Tuning a nanobody against a bacterial sugar phosphatase

The target is bacterial D,D-heptose 1,7-bisphosphate phosphatase: MVVAKKAVFLDRDGVLNVEAGYIHNVEDLQLIPNVAKAVKKINDSGFFCCLVSNQSGPARGYYPDSHVKALHQRLEHLLWQEAQAKLDALYYCPYLSPQAGGVNPEFTYWGTWRKPNTGMLVAAAWEHNLDLKGSFMVGDKATDVDLAHNAGLTGILVTTGYGTKVMGGQYQHKTHPDYIASDLSEAVDWILQC

The starting nanobody, numbered sequentially along its chain: QVQLQESGGGLVQAGGSLRLSCAASGSISKFPNKGWYRQAPGKQRELVAAILGIDIIIYANSVKGRFTISRDNAANTVYLQMNSLKPEDTAVYYCNVHNYIDEYNEENYWGQGTQVTVSS

Predicted structure:
Amino acid sequence: MVVAKKAVFLDRDGVLNVEAGYIHNVEDLQLIPNVAKAVKKINDSGFFCCLVSNQSGPARGYYPDSHVKALHQRLEHLLWQEAQAKLDALYYCPYLSPQAGGVNPEFTYWGTWRKPNTGMLVAAAWEHNLDLKGSFMVGDKATDVDLAHNAGLTGILVTTGYGTKVMGGQYQHKTHPDYIASDLSEAVDWILQC
Amino acid sequence: QVQLQESGGGLVQAGGSLRLSCAASGSISKFPNKGWYRQAPGKQRELVAAILGIDIIIYANSVKGRFTISRDNAANTVYLQMNSLKPEDTAVYYCNVHNYIDEYNEENYWGQGTQVTVSS
Repeated sequence: MVVAKKAVFLDRDGVLNVEAGYIHNVEDLQLIPNVAKAVKKINDSGFFCCLVSNQSGPARGYYPDSHVKALHQRLEHLLWQEAQAKLDALYYCPYLSPQAGGVNPEFTYWGTWRKPNTGMLVAAAWEHNLDLKGSFMVGDKATDVDLAHNAGLTGILVTTGYGTKVMGGQYQHKTHPDYIASDLSEAVDWILQC
Repeated sequence: QVQLQESGGGLVQAGGSLRLSCAASGSISKFPNKGWYRQAPGKQRELVAAILGIDIIIYANSVKGRFTISRDNAANTVYLQMNSLKPEDTAVYYCNVHNYIDEYNEENYWGQGTQVTVSS
């Protein structure tokens, strides 16, 4: 058995790409400045680099799950093109409960997959032999900090995307991140100094 | 909490028009995502049209070119103009508004529905 690897888990919107709500056209997905270089630093560090995002568009009927996959292909392409950076794994939740607004029955159900539930992190840890306790979650929402703490990770809030509104109490709920960074680049530099 | 009430449904001949209104009991400007859904007997509820964020508008393929979603933030009302109606448009139509809400902080509201019946 190989010794369990530590990971950096990343939200998509507001951390890697510019927050734009439901991205209906694949070409509208745009990287936040310096994100590709930050991901490359993760790649070079020996941390497992893993995307973990909630993507409710399919459940709400806005577009099919294949559209989320196409967005992720574009995201990976942009990361590679800009810095030869890569994500070691991608997890996303296309599901939504009926109470939360799910209308597509293929993606409408109750489950533990959607953040801040830990299902995606637990699955990633099992599939890739990851040490969650020594791992980090980087997000722009209170949901991401809660996910980190629910799963025993260090939770980092970036102030890109919704992060400034979260810290100001203008979005979601009050949260207590272990570290606050201006963007992913600062978050990664902090992670690498721990 | 916001309450949504649909109106403007009814019986109409094929080729006719209806305008649905969804009146909200409070401000709809704080809900960037607004939509109309429909459910025919024995079928799943499906998206008809949505306003996503500031100005992205999407339509189901079956209604594209015939239906127009709009809103009036001052009147706290969402509209669906339905032209060139077909019998297959017969359904209960529901209004929806929501914010970016995960299951932890749910802000998602539905109306009670209004019946649209299109006769051949």

Nothing here is measured, and every structure and outcome is a computed prediction.

1. Q: What do Ile56Ser in CDR2 and Ile101Glu in CDR3 do together? A: Predicted affinity rises sharply, and this variant becomes the parent. Ser56 grazes the target's His24, much as isoleucine did. Position 101 trades a backbone hydrogen bond to the target's Arg114 for light contact with its Tyr171 and Gln172. These modest changes don't explain the gain, and this round cannot divide the credit.

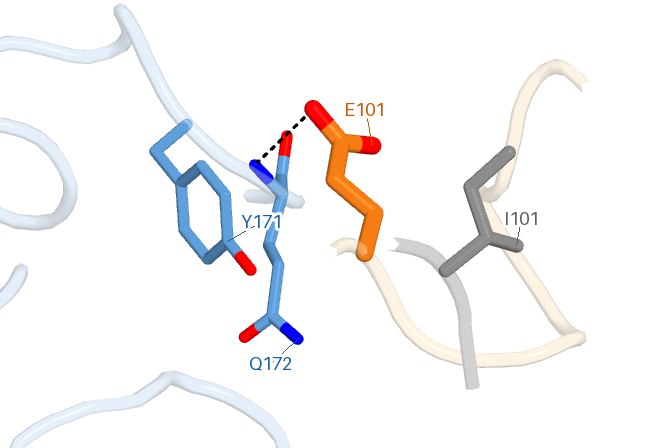
Ile101Glu beside the target's Tyr171 and Gln172, with the old side chain gray, the new one orange and target residues blue. Throughout, dashed lines are the polar contacts of just the one model drawn; the text follows the consensus of the predictions, so the two can differ.

2. Q: What follows from Glu101Ile plus Glu106Tyr, both in CDR3? A: Computed binding drops steeply. The two glutamates only brush the target, at Tyr171 and Gln172 for Glu101 and at Ala100 for Glu106, yet the variant has no reliable docking position. Losing negative charge near a site rich in arginine and lysine may be the cause.

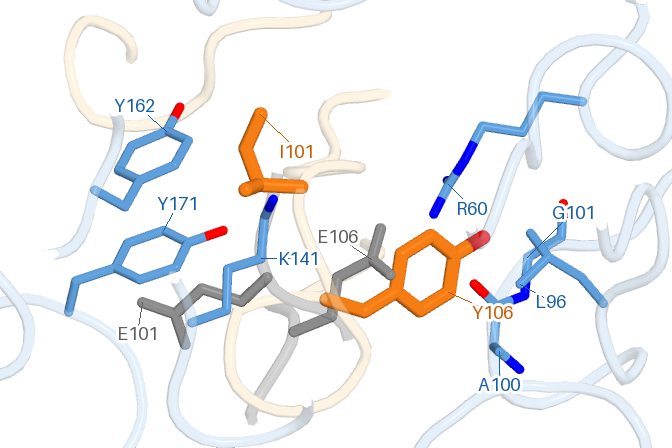
Glu101Ile and Glu106Tyr laid onto the parent's pose, near the target's Arg60, Ala100, Lys141 and Tyr171.

3. Q: How does the shorter acid of Glu103Asp fare in CDR3? A: Predicted affinity is essentially unchanged, so the parent stays. Glutamate lightly touches the target's Arg114, and aspartate does the same while also skimming Thr143 and Gln172. With the charge preserved and the contacts loose, length seems to matter little here.

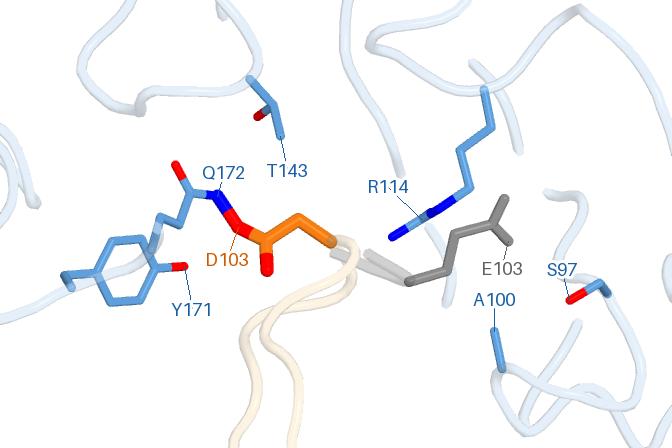
Glu103Asp with the target's Arg114, Thr143 and Gln172.

4. Q: What about Ala50Arg with Ile58Val in CDR2? A: The pair comes out far behind in the prediction. In the parent, both residues rest against the target's Tyr62, and Ile58 also meets its His24. The variant cannot be placed with confidence. A long, charged arginine could crowd a spot that suits alanine, while valine offers less surface for the rings to lean on.

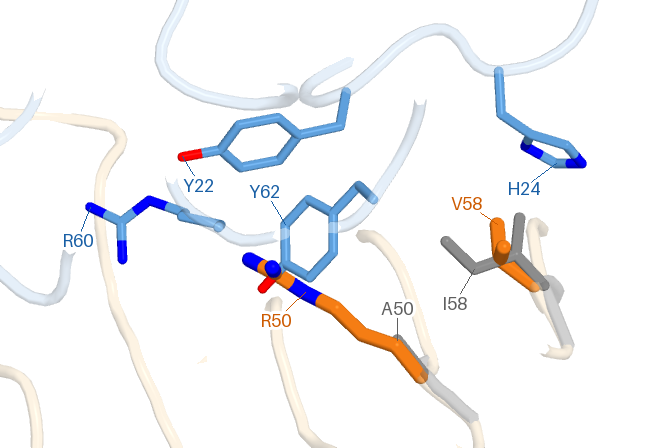
Ala50Arg and Ile58Val laid onto the parent's pose, by the target's Tyr22, His24, Arg60 and Tyr62.

5. Q: Where do Leu52Ile in CDR2 and Asp102Gln in CDR3 lead? A: Computed binding goes down. Ile52 keeps leucine's contacts with the target's Tyr22 and Tyr62 and adds His24. Position 102 remains loosely engaged, moving from the target's Thr143 and Gln172 toward Asn54, Arg114 and Tyr171. The lost negative charge is a plausible culprit, though the change of shape at 52 could also cost something.

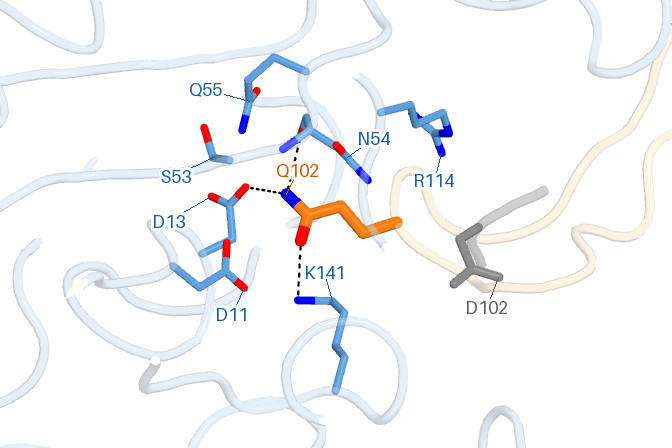
Asp102Gln, with the old binder laid onto the new pose, near the target's Asn54, Arg114 and Lys141.

6. Q: What does Glu101Ile do on its own? A: Predicted affinity falls a long way. Glutamate's light touch on the target's Tyr171 and Gln172 gives way to a complex with no dependable pose. This mutation is therefore enough to account for round 2, leaving Tyr106 unjudged. It also suggests that Glu101 contributes to the gain in round 1, perhaps through charge more than close contact.

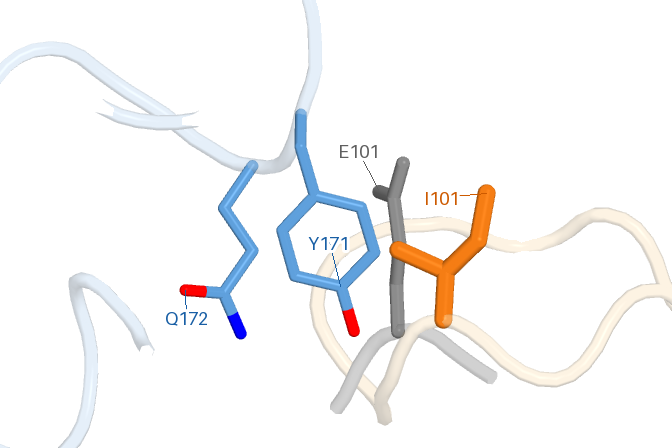
Glu101Ile next to the target's Tyr171 and Gln172.

7. Q: How do His98Asp and Glu103Asp combine in CDR3? A: The variant trails the parent badly in the prediction. His98 lies against the target's Tyr22, Arg60 and Tyr62, hydrogen bonding to the last two, whereas Asp98 has only a salt bridge to Arg60. Asp103 gains a salt bridge to the target's Arg114 and hydrogen bonds to its Asn54 and Thr143. Since Glu103Asp alone is neutral, the loss probably comes from position 98, where a ring can both pack and hydrogen bond.

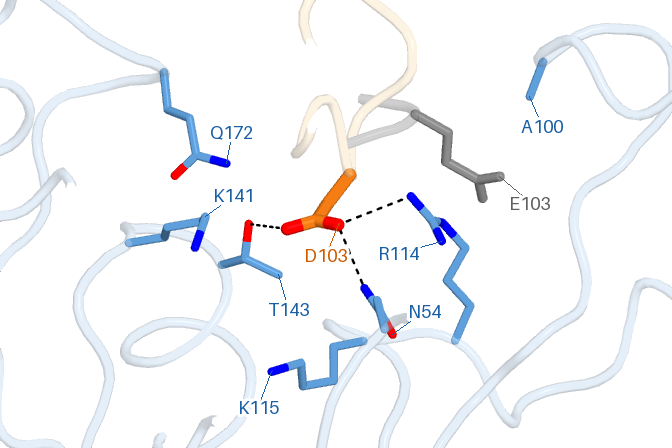
Glu103Asp among the target's Asn54, Arg114, Lys141 and Thr143.

8. Q: What happens with Asn33Leu in CDR1 alongside Asp102Gln? A: There is a large fall in computed binding. Leu33 adds the target's Tyr62 to asparagine's contact with Tyr22, but Gln102 holds nothing steadily and the nanobody shifts. Its framework Tyr37 leaves the target's Arg60 backbone and Val103 for His24 and Tyr62, and its Gln44 loses the target's Pro105. Both variants with Gln102 fare worse, though neither tests it alone.

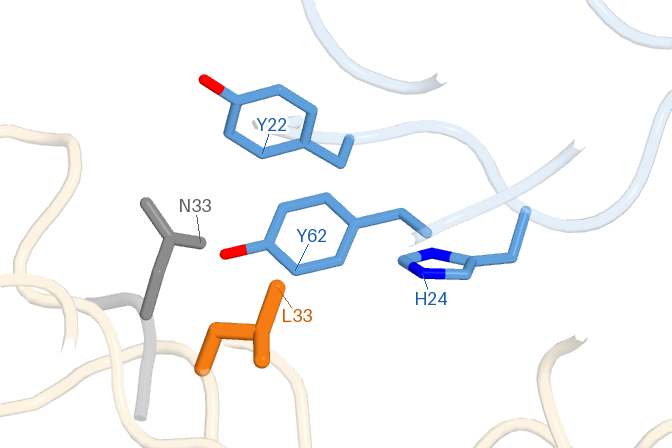
Asn33Leu with the target's Tyr22, His24 and Tyr62.

9. Q: What is the effect of Ile54Thr in CDR2 with Asn108Gln in CDR3? A: Predicted affinity rises, and both mutations pass into the new parent. The binder's position 54 has no lasting target contact either way. The longer Gln108 moves its hydrogen bond from the backbone of the target's Ala100 to that of Gln99, and the binder's Glu106 gains a salt bridge to the target's Arg114. CDR3 may be better seated, but either mutation could be responsible.

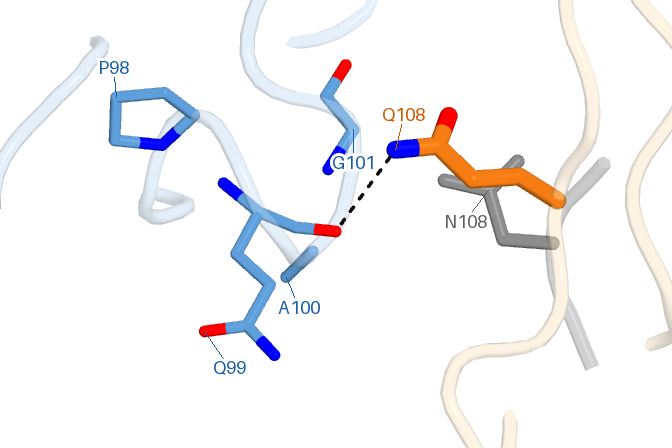
Asn108Gln beside the target's Pro98, Gln99, Ala100 and Gly101.

10. Q: How does Ser56Tyr in CDR2 fare with Gln108Glu in CDR3? A: Computed binding goes down heavily. In the parent, the binder's Ser56 now hydrogen bonds to the target's His24, and Gln108 to the target's Gln99 backbone. The variant finds no convincing pose. Tyrosine may be too bulky, and glutamate lacks the amide that can donate a hydrogen bond to a backbone carbonyl.

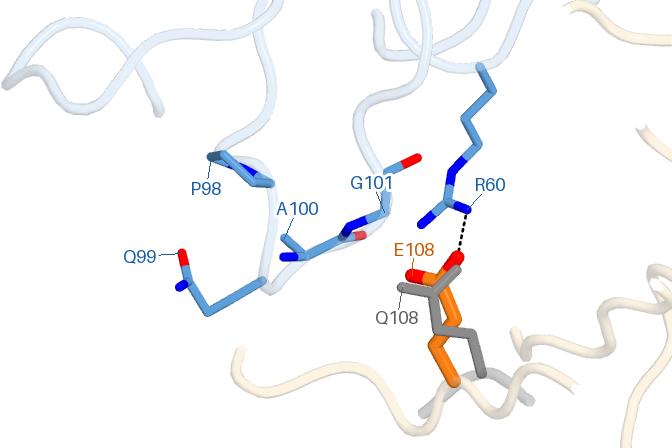
Gln108Glu near the target's Arg60, Gln99 and Ala100.

11. Q: What does the binder's Ser56Ala do by itself? A: It comes out behind in the prediction. The hydrogen bond to the target's His24 dwindles to a faint contact, and the binder's Leu52 no longer rests on the target's Tyr22. Alanine is serine without the hydroxyl, so that group appears to help hold CDR2 in place.

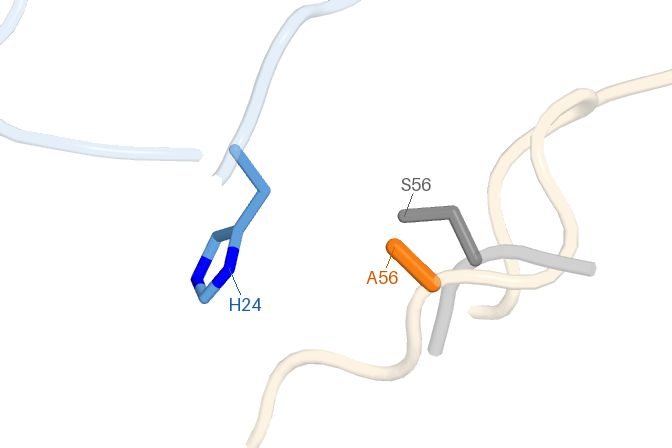
Ser56Ala beside the target's His24.

12. Q: What comes of Ile58Phe in CDR2 and Glu103Arg in CDR3? A: Predicted affinity plunges, with no trustworthy pose. In this parent, Glu103 forms a salt bridge to the target's Lys141 and hydrogen bonds to its Asn54, Thr143 and Gln172. Arginine would likely be repelled there. Phenylalanine may also overfill the space Ile58 occupies against the target's His24 and Tyr62.

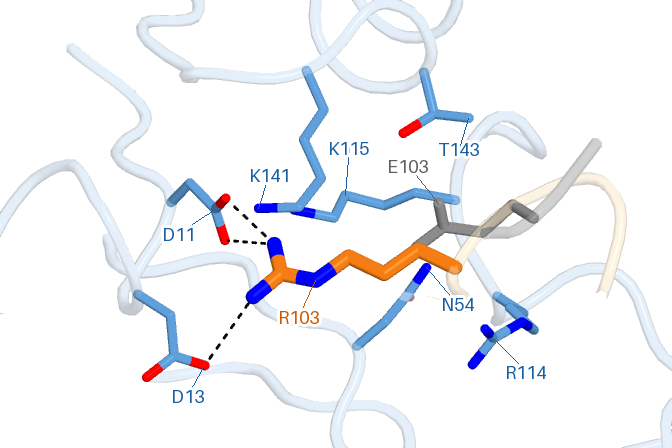
Glu103Arg among the target's Asn54, Arg114, Lys141 and Thr143.

13. Q: How does the target respond to Tyr104Trp in CDR3? A: Computed binding falls substantially. Tyr104 nestles against the target's Pro116, Thr143, Asp146, Gln172 and His173, with a hydrogen bond to Asp146. Tryptophan keeps only Pro116, and the neighboring Glu103 loses its hydrogen bonds to the target's Asn54 and Thr143. The pocket seems to fit a single ring tipped with a hydroxyl.

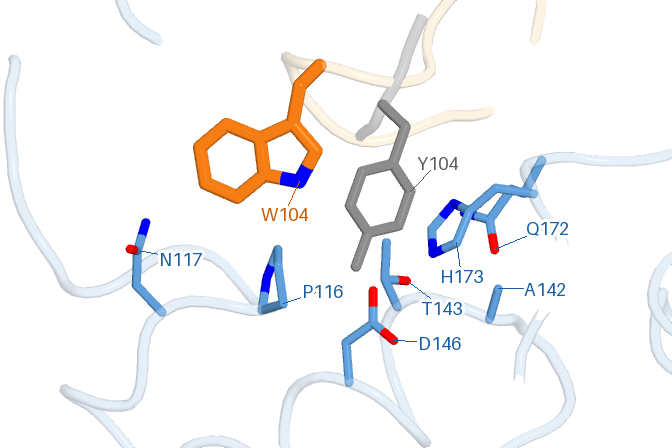
Tyr104Trp with the target's Pro116, Thr143, Asp146 and His173.

14. Q: What does Tyr100Asp do in CDR3? A: It comes out ahead in the prediction and is carried forward. Tyr100 only skims the target's Tyr162, while Asp100 forms a salt bridge to the target's Arg60 and both touches and hydrogen bonds to its Tyr22. The binder's Glu101 also changes partners, leaving the target's Ser56 and Arg114 for a salt bridge to Lys165 and a hydrogen bond to Tyr171. A small acid apparently uses this basic patch better than a loosely held ring.

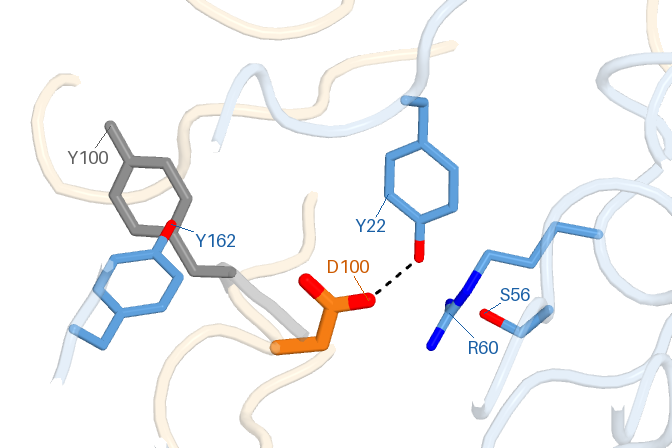
Tyr100Asp with the target's Tyr22, Ser56, Arg60 and Tyr162.

15. Q: What about Ile58Val in CDR2 together with Tyr104Ile in CDR3? A: Predicted affinity falls far below the parent's. Val58 keeps the target's His24 but loses Tyr62. Ile104 still meets the target's Pro116, Thr143 and His173, but gives up Ala142 and the hydrogen bond to Asp146. The binder's Glu101 also loses its salt bridge to the target's Lys165. Both replacements look too short, and their costs cannot be separated.

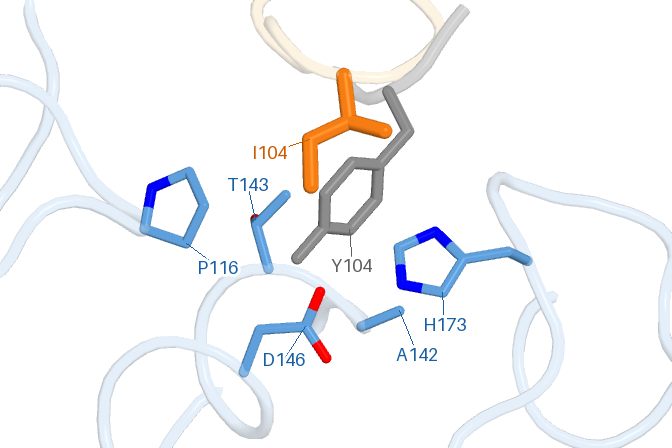
Tyr104Ile by the target's Pro116, Ala142, Thr143, Asp146 and His173.

16. Q: How do Leu52Trp in CDR2 and Tyr104Val in CDR3 work together? A: Computed binding goes down markedly. Where leucine meets only the target's Tyr62, Trp52 also spreads over Tyr22, His24 and Tyr63, but the binder's Ala50 and Ile58 lose Tyr62, perhaps crowded out. Val104 retains just the target's Thr143 and His173, and has no hydroxyl to offer Asp146.

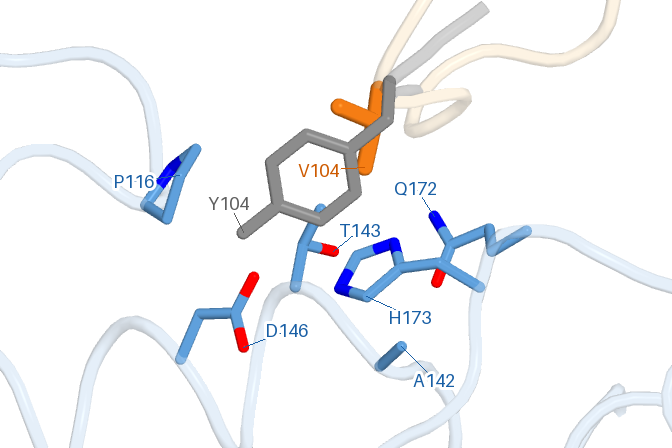
Tyr104Val near the target's Pro116, Thr143, Asp146 and His173.

17. Q: What if Tyr104Gly and Asn105Tyr move the tyrosine one place along CDR3? A: The variant lands far behind in the prediction. Gly104 makes no stable contact. Position 105, which only brushed the target's Gln172, now fills the tyrosine pocket, complete with the hydrogen bond to the target's Asp146. However, the pose shifts, and the binder's Glu101 loses the target's Lys165 and Tyr171. Filling the pocket from here seems to pull the loop out of register, and glycine may add costly flexibility.

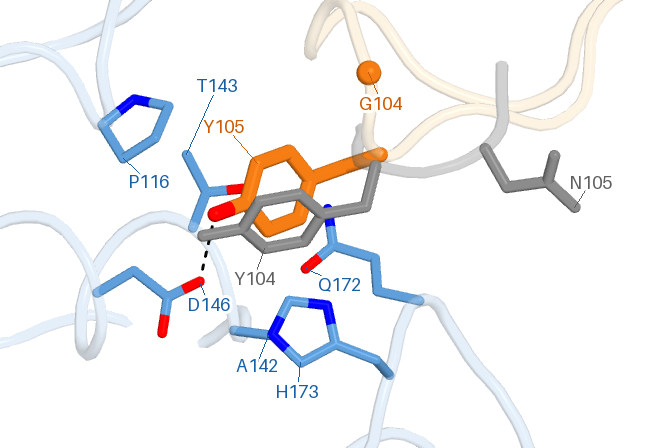
Asn105Tyr and Tyr104Gly with the target's Pro116, Asp146, Gln172 and His173.

The best design is the parent from round 14, carrying Ile54Thr, Ile56Ser, Tyr100Asp, Ile101Glu and Asn108Gln. Its interface is modelled with confidence, and its predicted affinity is far above the starting design's.

The final sequence: QVQLQESGGGLVQAGGSLRLSCAASGSISKFPNKGWYRQAPGKQRELVAAILGTDSIIYANSVKGRFTISRDNAANTVYLQMNSLKPEDTAVYYCNVHNDEDEYNEEQYWGQGTQVTVSS

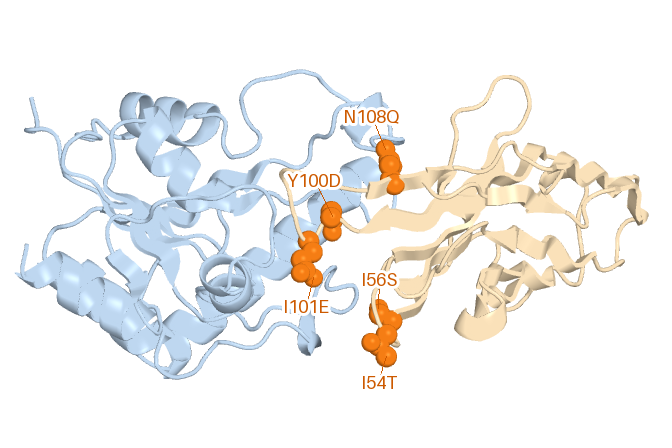
The final complex, with the target pale blue, the binder pale orange and side chains that differ from the start shown as orange spheres.

What does this target want from a binder? The predictions favor an acidic CDR3 facing the target's basic residues: Asp100 at Arg60, Glu101 at Lys165, Glu103 at Arg114 and Lys141, and Glu106 at Arg60 and Arg114. Acid is not welcome everywhere, since the predictions prefer histidine at 98, against the target's Arg60 and Tyr62. The better designs also keep Asp102 and Gln108, though neither is tested alone. Position 104 calls for tyrosine, with its ring between the target's Pro116 and His173 and its hydroxyl at Asp146.

In CDR2, the predictions favor serine over alanine at 56, and the compact, nonpolar set of Ala50, Leu52 and Ile58 around the target's Tyr62. The binder's Asn33 and framework Tyr37, Gln44, Leu47 and Trp110 complete the modelled interface. They argue against isoleucine at 101 and against replacing or moving Tyr104. From paired mutations, and so less certainly, they also discourage bulky side chains in CDR2 and a positive charge at 103.